Student: Which surface of the target, a Maf-like protein, does this minibinder cover?

Tutor: A patch of helices and loops where hydrophobic side chains lie among charged ones. All structures and outcomes here are computed, and no experiment supports them.

Student: The target sequence is: MKITICGSLHFIKEMRHVESQLKELEHDVLMPESAKEGMEKINWNNLKKDNVNEFSRLRGEKILLHLNKIDSSDAVLILNYDKHGKTNYIGPNTFLEMGYAFGMKKKIFTLNPLPEDSHNDELVSMNPININNELHNIQ

The starting binder is: SLADHLTEKQLEIARRLAKHYGFSNAESFIYFLAFRQAFEPDDEEFYNEWTEEEKQFAKEYKEILNNL

A model of the two together, with the target as the first chain:
Amino acid sequence: MKITICGSLHFIKEMRHVESQLKELEHDVLMPESAKEGMEKINWNNLKKDNVNEFSRLRGEKILLHLNKIDSSDAVLILNYDKHGKTNYIGPNTFLEMGYAFGMKKKIFTLNPLPEDSHNDELVSMNPININNELHNIQ
Amino acid sequence: SLADHLTEKQLEIARRLAKHYGFSNAESFIYFLAFRQAFEPDDEEFYNEWTEEEKQFAKEYKEILNNL
């Protein structure tokens, strides 16, 4: 199936490993733009000094690019590793992508059980499928 | 190119790190680091397992980026 990976850039090494394993299982995998080769298109001068208007515009473009990948996919896989001292962390950007996948009627897989934070009710309501770190459980 | 602002030693370190993180070349990796500095500046945990030499490179590269 066609699967979009969602997760923090903190886990770029783990993402690449997961990408490789999913490809061995004959899935098509879409990675975040920030994890891909060819980041040379970003003009560093536009990011310099935290120019609020240009920074917000670039962040918005990045969000939309990943939502377009979700649109083209059968499913998303959420790489909810531990981060910031929290178990199975799902950050605000990943939460937004999960909500979008849910609204677009895509399957949502999580690598690990859902976090027990203040957003747990919303996460559970989106009916994600925990694969318990077993990629062959993705149909 | 951001690579034009790096010394030969800095590029050697970047190439080693690029290989470690699955990038095919140092240039792609240093743009990834620039992106991380812009959008995830508070993720200091990313560098926890870097050697002292690599941490010094990260400090130097952040300074280069801030002065461009």

How do they meet?

Tutor: The binder's second helix lies across the target's Leu9, Ile12, Met39, Trp44 and Arg59. Other parts of the binder reach the target's His10, Lys13 and Arg16. Each candidate is compared with the working design, the best so far, which begins as the starting binder.

Student: The first replacement is F46L. The binder's Phe46, in its third helix, rests against the target's His10. What happens?

Tutor: Predicted affinity decreases, and the candidate has no reliable pose. Leucine keeps the hydrophobic character but lacks the flat ring, which probably suits the face of a histidine.

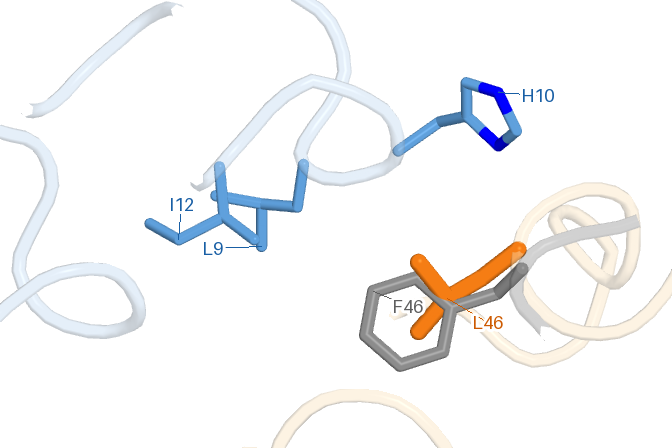
F46L is shown near the target's Leu9, His10 and Ile12, with the old side chain gray, the new one orange and target residues blue. Dashes in these pictures mark polar contacts in a single prediction; some don't hold up in repeat predictions, and the text doesn't count them.

Student: What about S28D, F35L and N66Q? In the second helix, Ser28 hydrogen-bonds to the target's Glu37, and Phe35 contacts its Ser34, Met39, Ile42 and Lys62. Asn66, in the fourth, grazes the target's Lys48.

Tutor: Predicted affinity increases, and this becomes the working design. Asp28 forms a salt bridge with the target's Lys41 and a hydrogen bond to its Gly38 backbone, perhaps offsetting the like charge of nearby Glu37. Leu35 lies against the target's Ile42, while Gln66 still only grazes Lys48. No replacement can be credited alone.

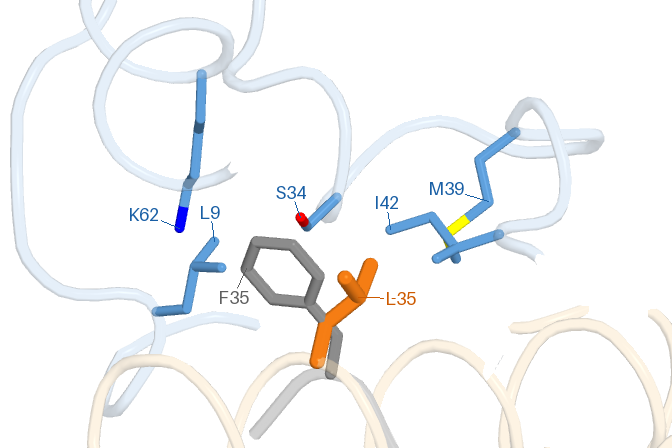
F35L is shown with the target's Met39, Ile42 and Lys62.

Student: Next come Q37M, A38M and E45K. In the second helix, Gln37 has no lasting contact and Ala38 touches the target's Trp44 and Phe55. Glu45, in the third, hydrogen-bonds to the target's His84 backbone.

Tutor: Together they increase predicted affinity and are carried forward. Met37 meets the target's Trp44, and Met38 reaches its Met39, Ile42, Phe55, Leu58 and Arg59. Lys45 only brushes the target's His10. A flexible methionine plausibly fills hydrophobic space that alanine leaves empty, though the gain belongs to the set.

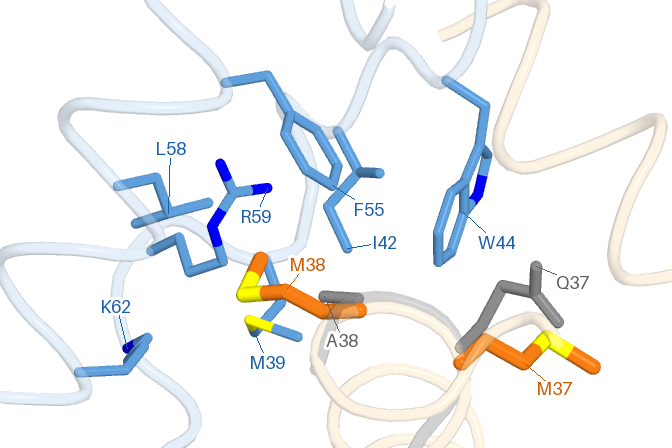
A38M and Q37M appear near the target's Met39, Trp44 and Phe55, with the old binder overlaid on the new pose.

Student: How do S1Y, G22W and E49W fare? All are in loops. Ser1 grazes the target's Glu40, Gly22 grazes its Arg16, and Glu49 has no regular partner.

Tutor: There is a large decrease in predicted affinity, with no dependable pose. Glycine may allow a turn that tryptophan strains, but the old contacts are too faint to explain the result.

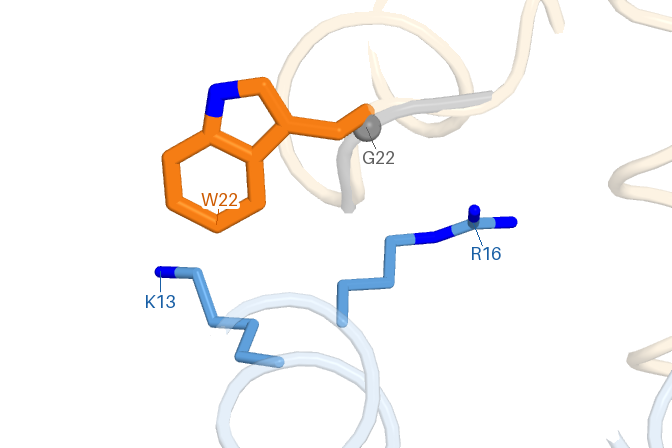
G22W is overlaid on the earlier pose beside the target's Lys13 and Arg16.

Student: And R36F alone? Arg36, in the second helix, leans on the target's Leu9.

Tutor: Predicted affinity increases, so Phe36 joins the working design. It keeps the target's Leu9 and adds His10, although the binder's His20 loses its hydrogen bond to the target's Lys13. The ring likely covers this leucine and histidine better than a charged, flexible chain does.

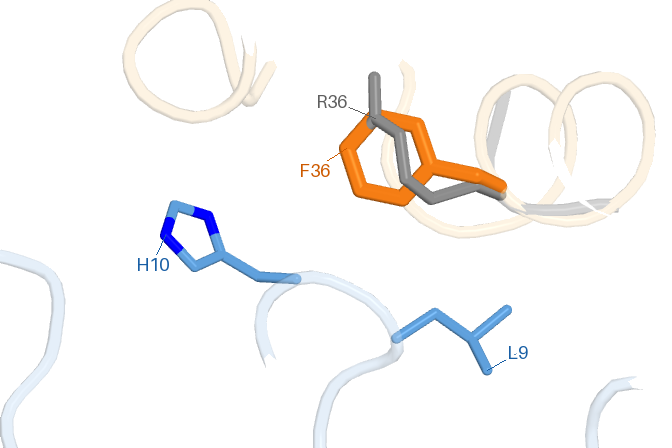
R36F is shown beside the target's Leu9 and His10.

Student: Take S1R, F46Y and K62F. Ser1 now makes a backbone hydrogen bond with the target's Glu40, Phe46 rests on its His10, and the binder's Lys62, in the fourth helix, has no lasting contact.

Tutor: Predicted affinity decreases sharply. Tyr46 contacts the target's Leu9, His10 and Ile12 and hydrogen-bonds to their backbone, but Arg1 and Phe62 find no stable partner. The binder's Tyr21 also loses the target's Ile12 and Arg16. New bonds in one place may come at the cost of the fit elsewhere.

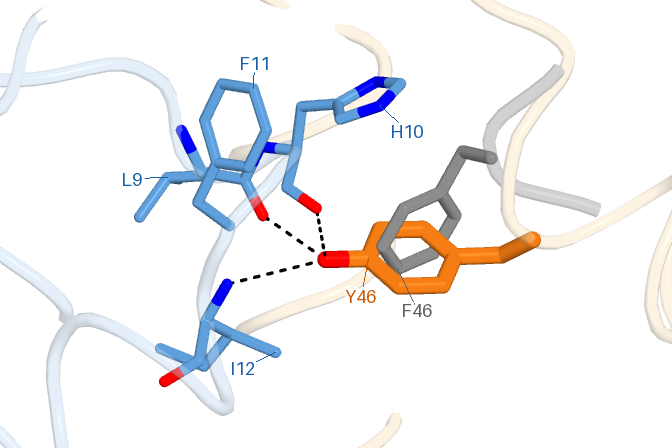
F46Y is shown with the target's Leu9, His10, Phe11 and Ile12.

Student: What of F23Y, D43Y and K62L? Phe23, in a loop, touches the target's Ile12, Arg16 and Glu33. Asp43, in another loop, hydrogen-bonds to the target's His10 and forms a salt bridge with its Lys83. The binder's Lys62 remains unpartnered.

Tutor: The decrease in predicted affinity is large, and no trustworthy pose emerges. Tyrosine cannot supply the charge of Asp43, which is one possible cause.

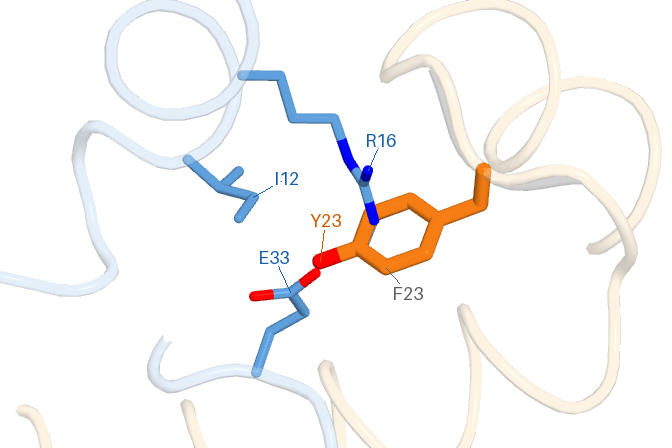
F23Y is overlaid on the earlier pose near the target's Ile12, Arg16 and Glu33.

Student: Consider F32G, D43H and L65D. Phe32, in the second helix, covers the target's Leu9 and Ile12, and Asp43 pairs with its His10 and Lys83. Leu65, in the fourth helix, lies on the target's Trp44.

Tutor: Predicted affinity decreases steeply, leaving the pose uncertain. Each change could contribute: glycine removes a ring and tends to loosen helices, histidine lacks the negative charge, and aspartate is a poor partner for a tryptophan face.

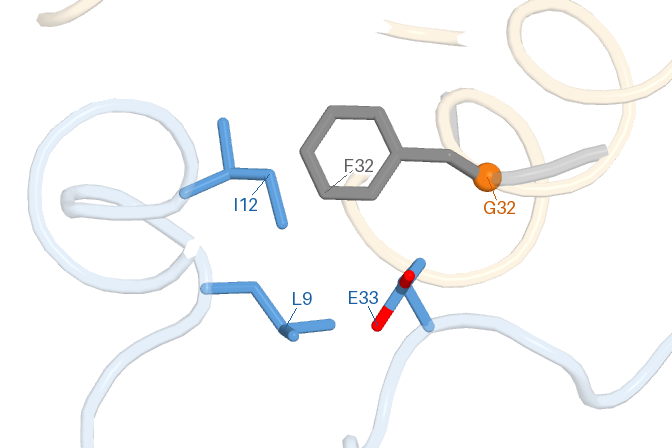
F32G is overlaid on the earlier pose by the target's Leu9, Ile12 and Glu33.

Student: And Y21D, A34I and F39R? Tyr21, in the first helix, contacts the target's Ile12 and Lys13, and its backbone bonds to Arg16. In the second helix, Ala34 touches the target's Trp44, and Phe39 its Arg59, Lys62 and Ile63.

Tutor: This candidate has no convincing pose, and predicted affinity decreases greatly. Arg39 would bring positive charge to an already positive patch, Ile34 might crowd the tryptophan, and Asp21 gives up a ring.

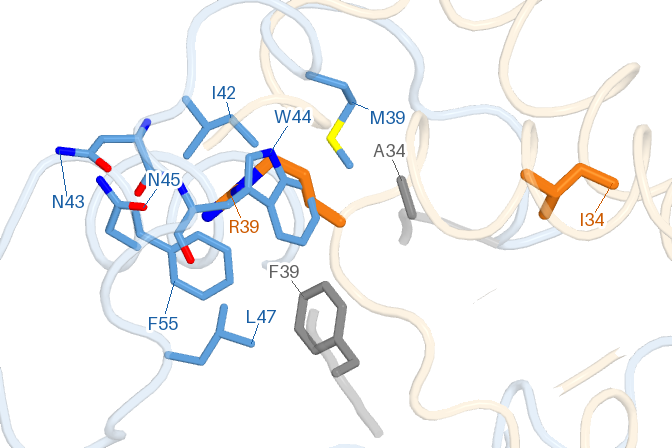
F39R and A34I are overlaid on the earlier pose near the target's Ile42, Trp44 and Phe55.

Student: Now H20F, F36I and L65A. His20, in the first helix, grazes the target's Lys13, Phe36 covers its Leu9 and His10, and Leu65 lies on its Trp44.

Tutor: A large decrease in predicted affinity follows. Phe20 settles against the target's Lys13, but Ile36 keeps only Leu9, and Ala65 hardly reaches Trp44 or Leu47. The smaller side chains probably give up more than the new ring adds.

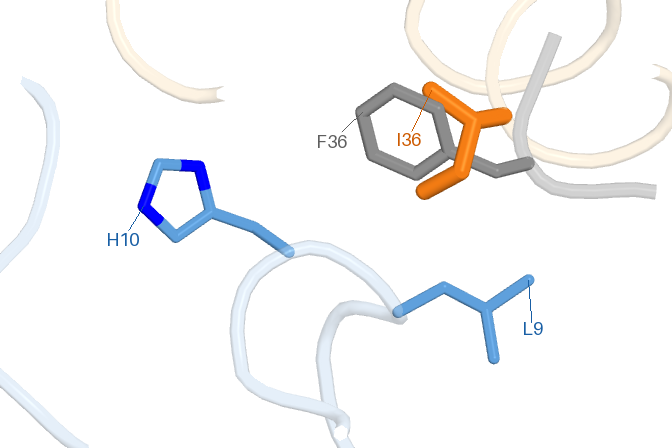
F36I is shown beside the target's Leu9 and His10.

Student: What do L35A, M38F and L65D do? Leu35 now touches the target's Leu9 and Lys62. Met38 sits among its Met39, Trp44, Phe55, Leu58 and Arg59, and Leu65 lies on Trp44.

Tutor: They decrease predicted affinity greatly. The binder shifts, and none of the new residues holds a lasting contact. The binder's Tyr21 and Phe23 also let go of the target's Arg16. Disturbing several hydrophobic contacts at once may unseat the whole interface.

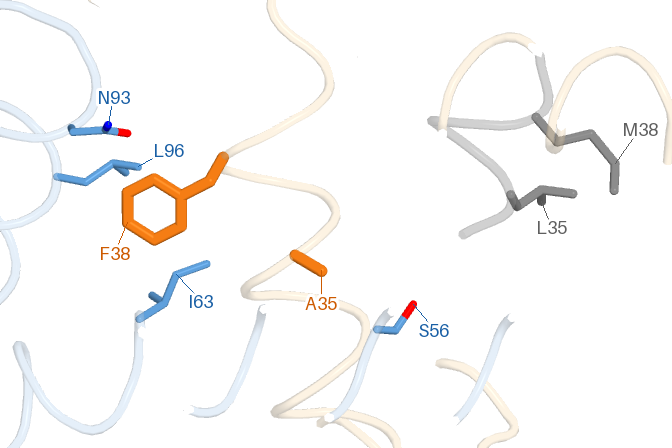
M38F and L35A appear with the target's Ser56, Ile63, Asn93 and Leu96, with the old binder overlaid on the new pose.

Student: How about S1Y, F46Q and Q66L? Ser1 bonds through its backbone to the target's Glu40, Phe46 rests on its His10, and Gln66 skims its Trp44 and Asn45.

Tutor: Predicted affinity decreases heavily, and the placement is unreliable. Losing the Phe46 ring is a reasonable suspect, given F46L, but S1Y also appears in an earlier candidate with a large decrease.

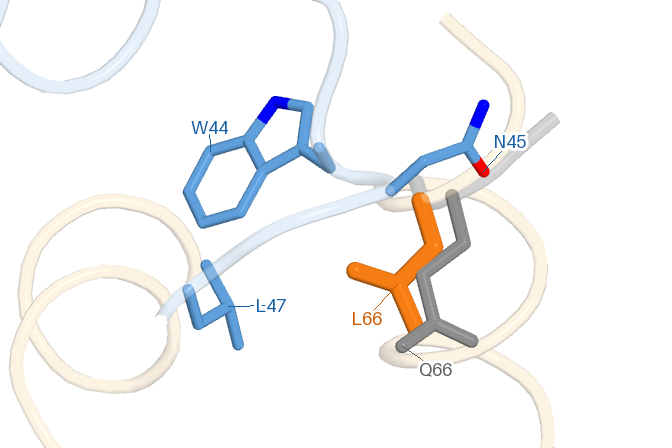
Q66L is overlaid on the earlier pose near the target's Trp44, Asn45 and Leu47.

Student: Then F32L, F39L and D43N. Phe32 covers the target's Leu9 and Ile12, Phe39 meets its Arg59, Lys62 and Ile63, and Asp43 pairs with its His10 and Lys83.

Tutor: Conservative as they look, they bring a large decrease in predicted affinity and no credible pose. Leucines offer less surface than rings, and asparagine can hydrogen-bond but cannot form a salt bridge. Any of these might matter.

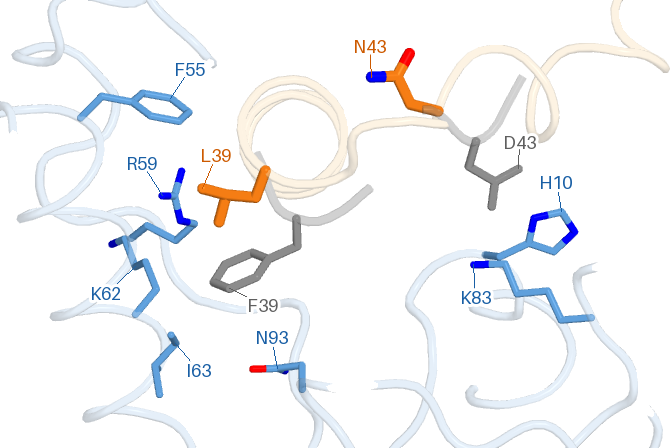
F39L and D43N are overlaid on the earlier pose near the target's His10, Arg59, Lys62 and Lys83.

Student: What happens with H20S, F23S and F32W? His20 grazes the target's Lys13, Phe23 touches its Ile12, Arg16 and Glu33, and Phe32 covers its Leu9 and Ile12.

Tutor: Predicted affinity decreases. Trp32 keeps both partners and adds the target's Glu33, so a larger ring seems to fit. Ser20 still grazes the target's Lys13, while Ser23 trades its packing for a hydrogen bond to Arg16, perhaps a poor exchange. The binder's Tyr31 also loses its bond to the target's Glu40, gaining one to Lys62.

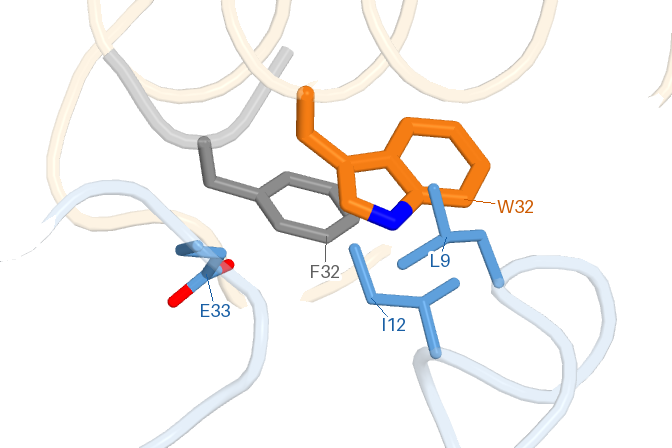
F32W is shown with the target's Leu9, Ile12 and Glu33.

Student: And H20D, M38A and Q66N? His20 grazes the target's Lys13, Met38 fills the space around its Phe55 and Leu58, and Gln66 skims its Trp44 and Asn45.

Tutor: These decrease predicted affinity. Asp20 forms no salt bridge with the target's Lys13, and Asn66 leans on its Lys48. Ala38 only brushes the target's Trp44, Leu47, Phe55 and Arg59, which suggests that methionine's reach matters.

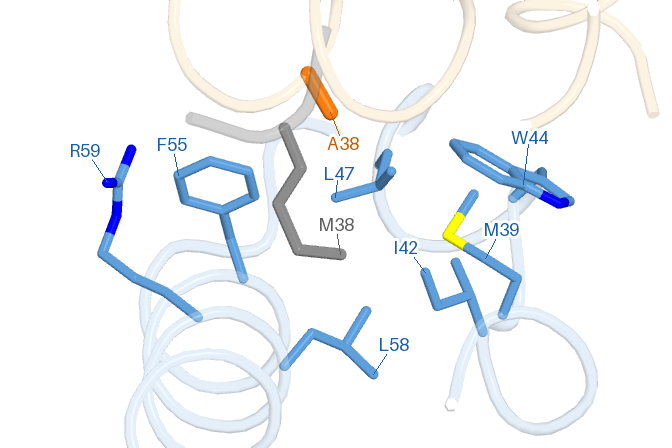
M38A is shown among the target's Met39, Trp44, Phe55, Leu58 and Arg59.

Student: Consider F39L, D43N and L65I. Phe39 meets the target's Arg59, Lys62 and Ile63, Asp43 pairs with its His10 and Lys83, and Leu65 lies on its Trp44.

Tutor: Predicted affinity decreases sharply, without a dependable pose. F39L and D43N give a similar result here with Phe32 intact, which casts suspicion on the pair without separating them or clearing L65I.

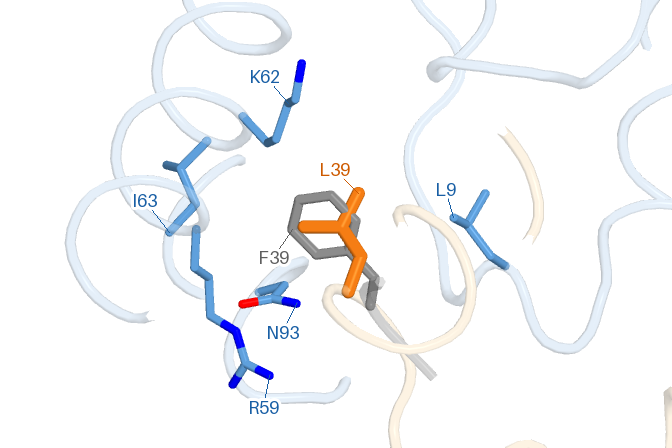
F39L is overlaid on the earlier pose beside the target's Arg59, Lys62 and Ile63.

Student: What about F32L, F36S and F46W? Phe32 covers the target's Leu9 and Ile12, Phe36 its Leu9 and His10, and Phe46 its His10.

Tutor: The pose becomes uncertain, with a large decrease in predicted affinity. These changes remodel the aromatic cover on one small patch, and a bigger ring at position 46 apparently cannot make up for losing the others.

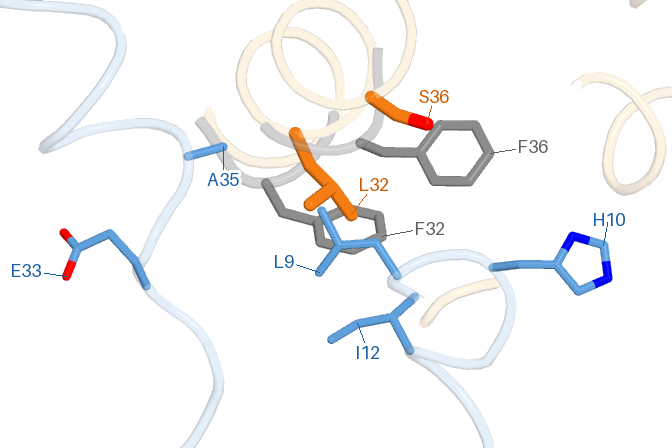
F32L and F36S are overlaid on the earlier pose near the target's Leu9, His10 and Ile12.

Student: And M38W alone? Met38 contacts the target's Met39, Trp44, Phe55, Leu58 and Arg59.

Tutor: It decreases predicted affinity. Trp38 keeps the target's Phe55 and Leu58 and adds Leu47, but loses Met39, Trp44 and Arg59. The binder's Phe39 also loses the target's Ile63. A broad, rigid ring probably follows this pocket less well than a flexible chain.

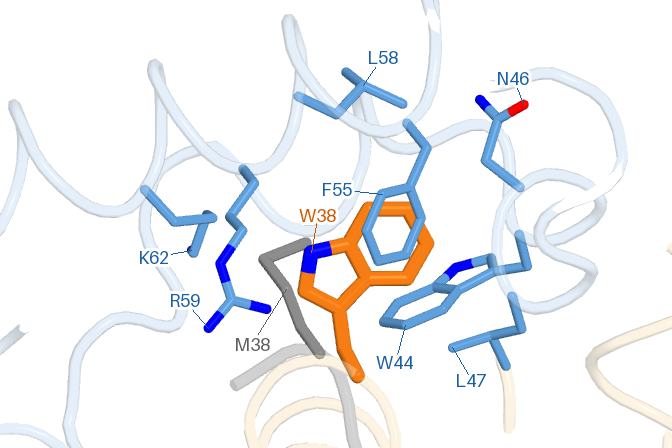
M38W is shown among the target's Trp44, Leu47, Phe55, Leu58 and Arg59.

Student: Which design is best overall?

Tutor: The working design carrying S28D, F35L, R36F, Q37M, A38M, E45K and N66Q. Its predicted affinity is far higher than the starting binder's, and its interface is modelled with confidence.

Its sequence is: SLADHLTEKQLEIARRLAKHYGFSNAEDFIYFLALFMMFEPDDEKFYNEWTEEEKQFAKEYKEILQNL

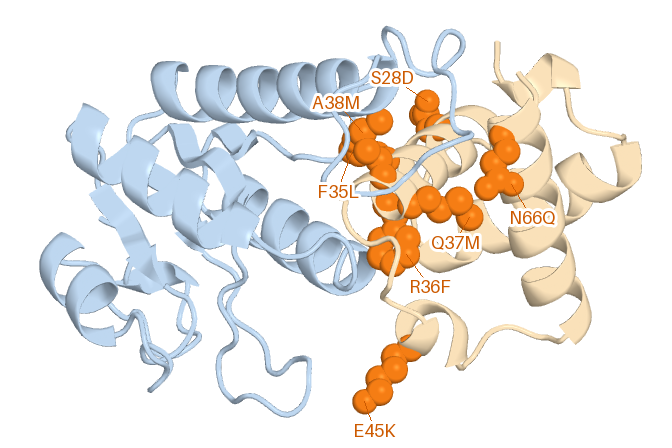
The final complex shows the target in pale blue, the binder in pale orange and side chains that differ from the start as orange spheres.

Student: So what does this target want from a binder?

Tutor: The predictions favor aromatic cover over the target's Leu9, His10 and Ile12, supplied by the binder's Phe32, Phe36 and Phe46, with Tyr21 and Phe23 extending toward the target's Arg16. They favor a flexible hydrophobic chain, the binder's Met38, in the pocket around the target's Trp44, Phe55 and Leu58. Nearby, the binder's Ala34 and Leu65 lie on that tryptophan, and its Phe39 meets the target's Arg59, Lys62 and Ile63.

Acidic residues seem to suit the target's lysines: in the final model the binder's Asp28 pairs with Lys36, and its Glu40 and Asp43 with Lys83.

The predictions argue against shrinking the interface rings, removing the charge at position 43, putting charge at 39 or 65, or placing alanine or a bulky ring at 38. Single replacements support the choices at binder positions 36, 38 and 46, while the rest is inferred from contacts and grouped changes.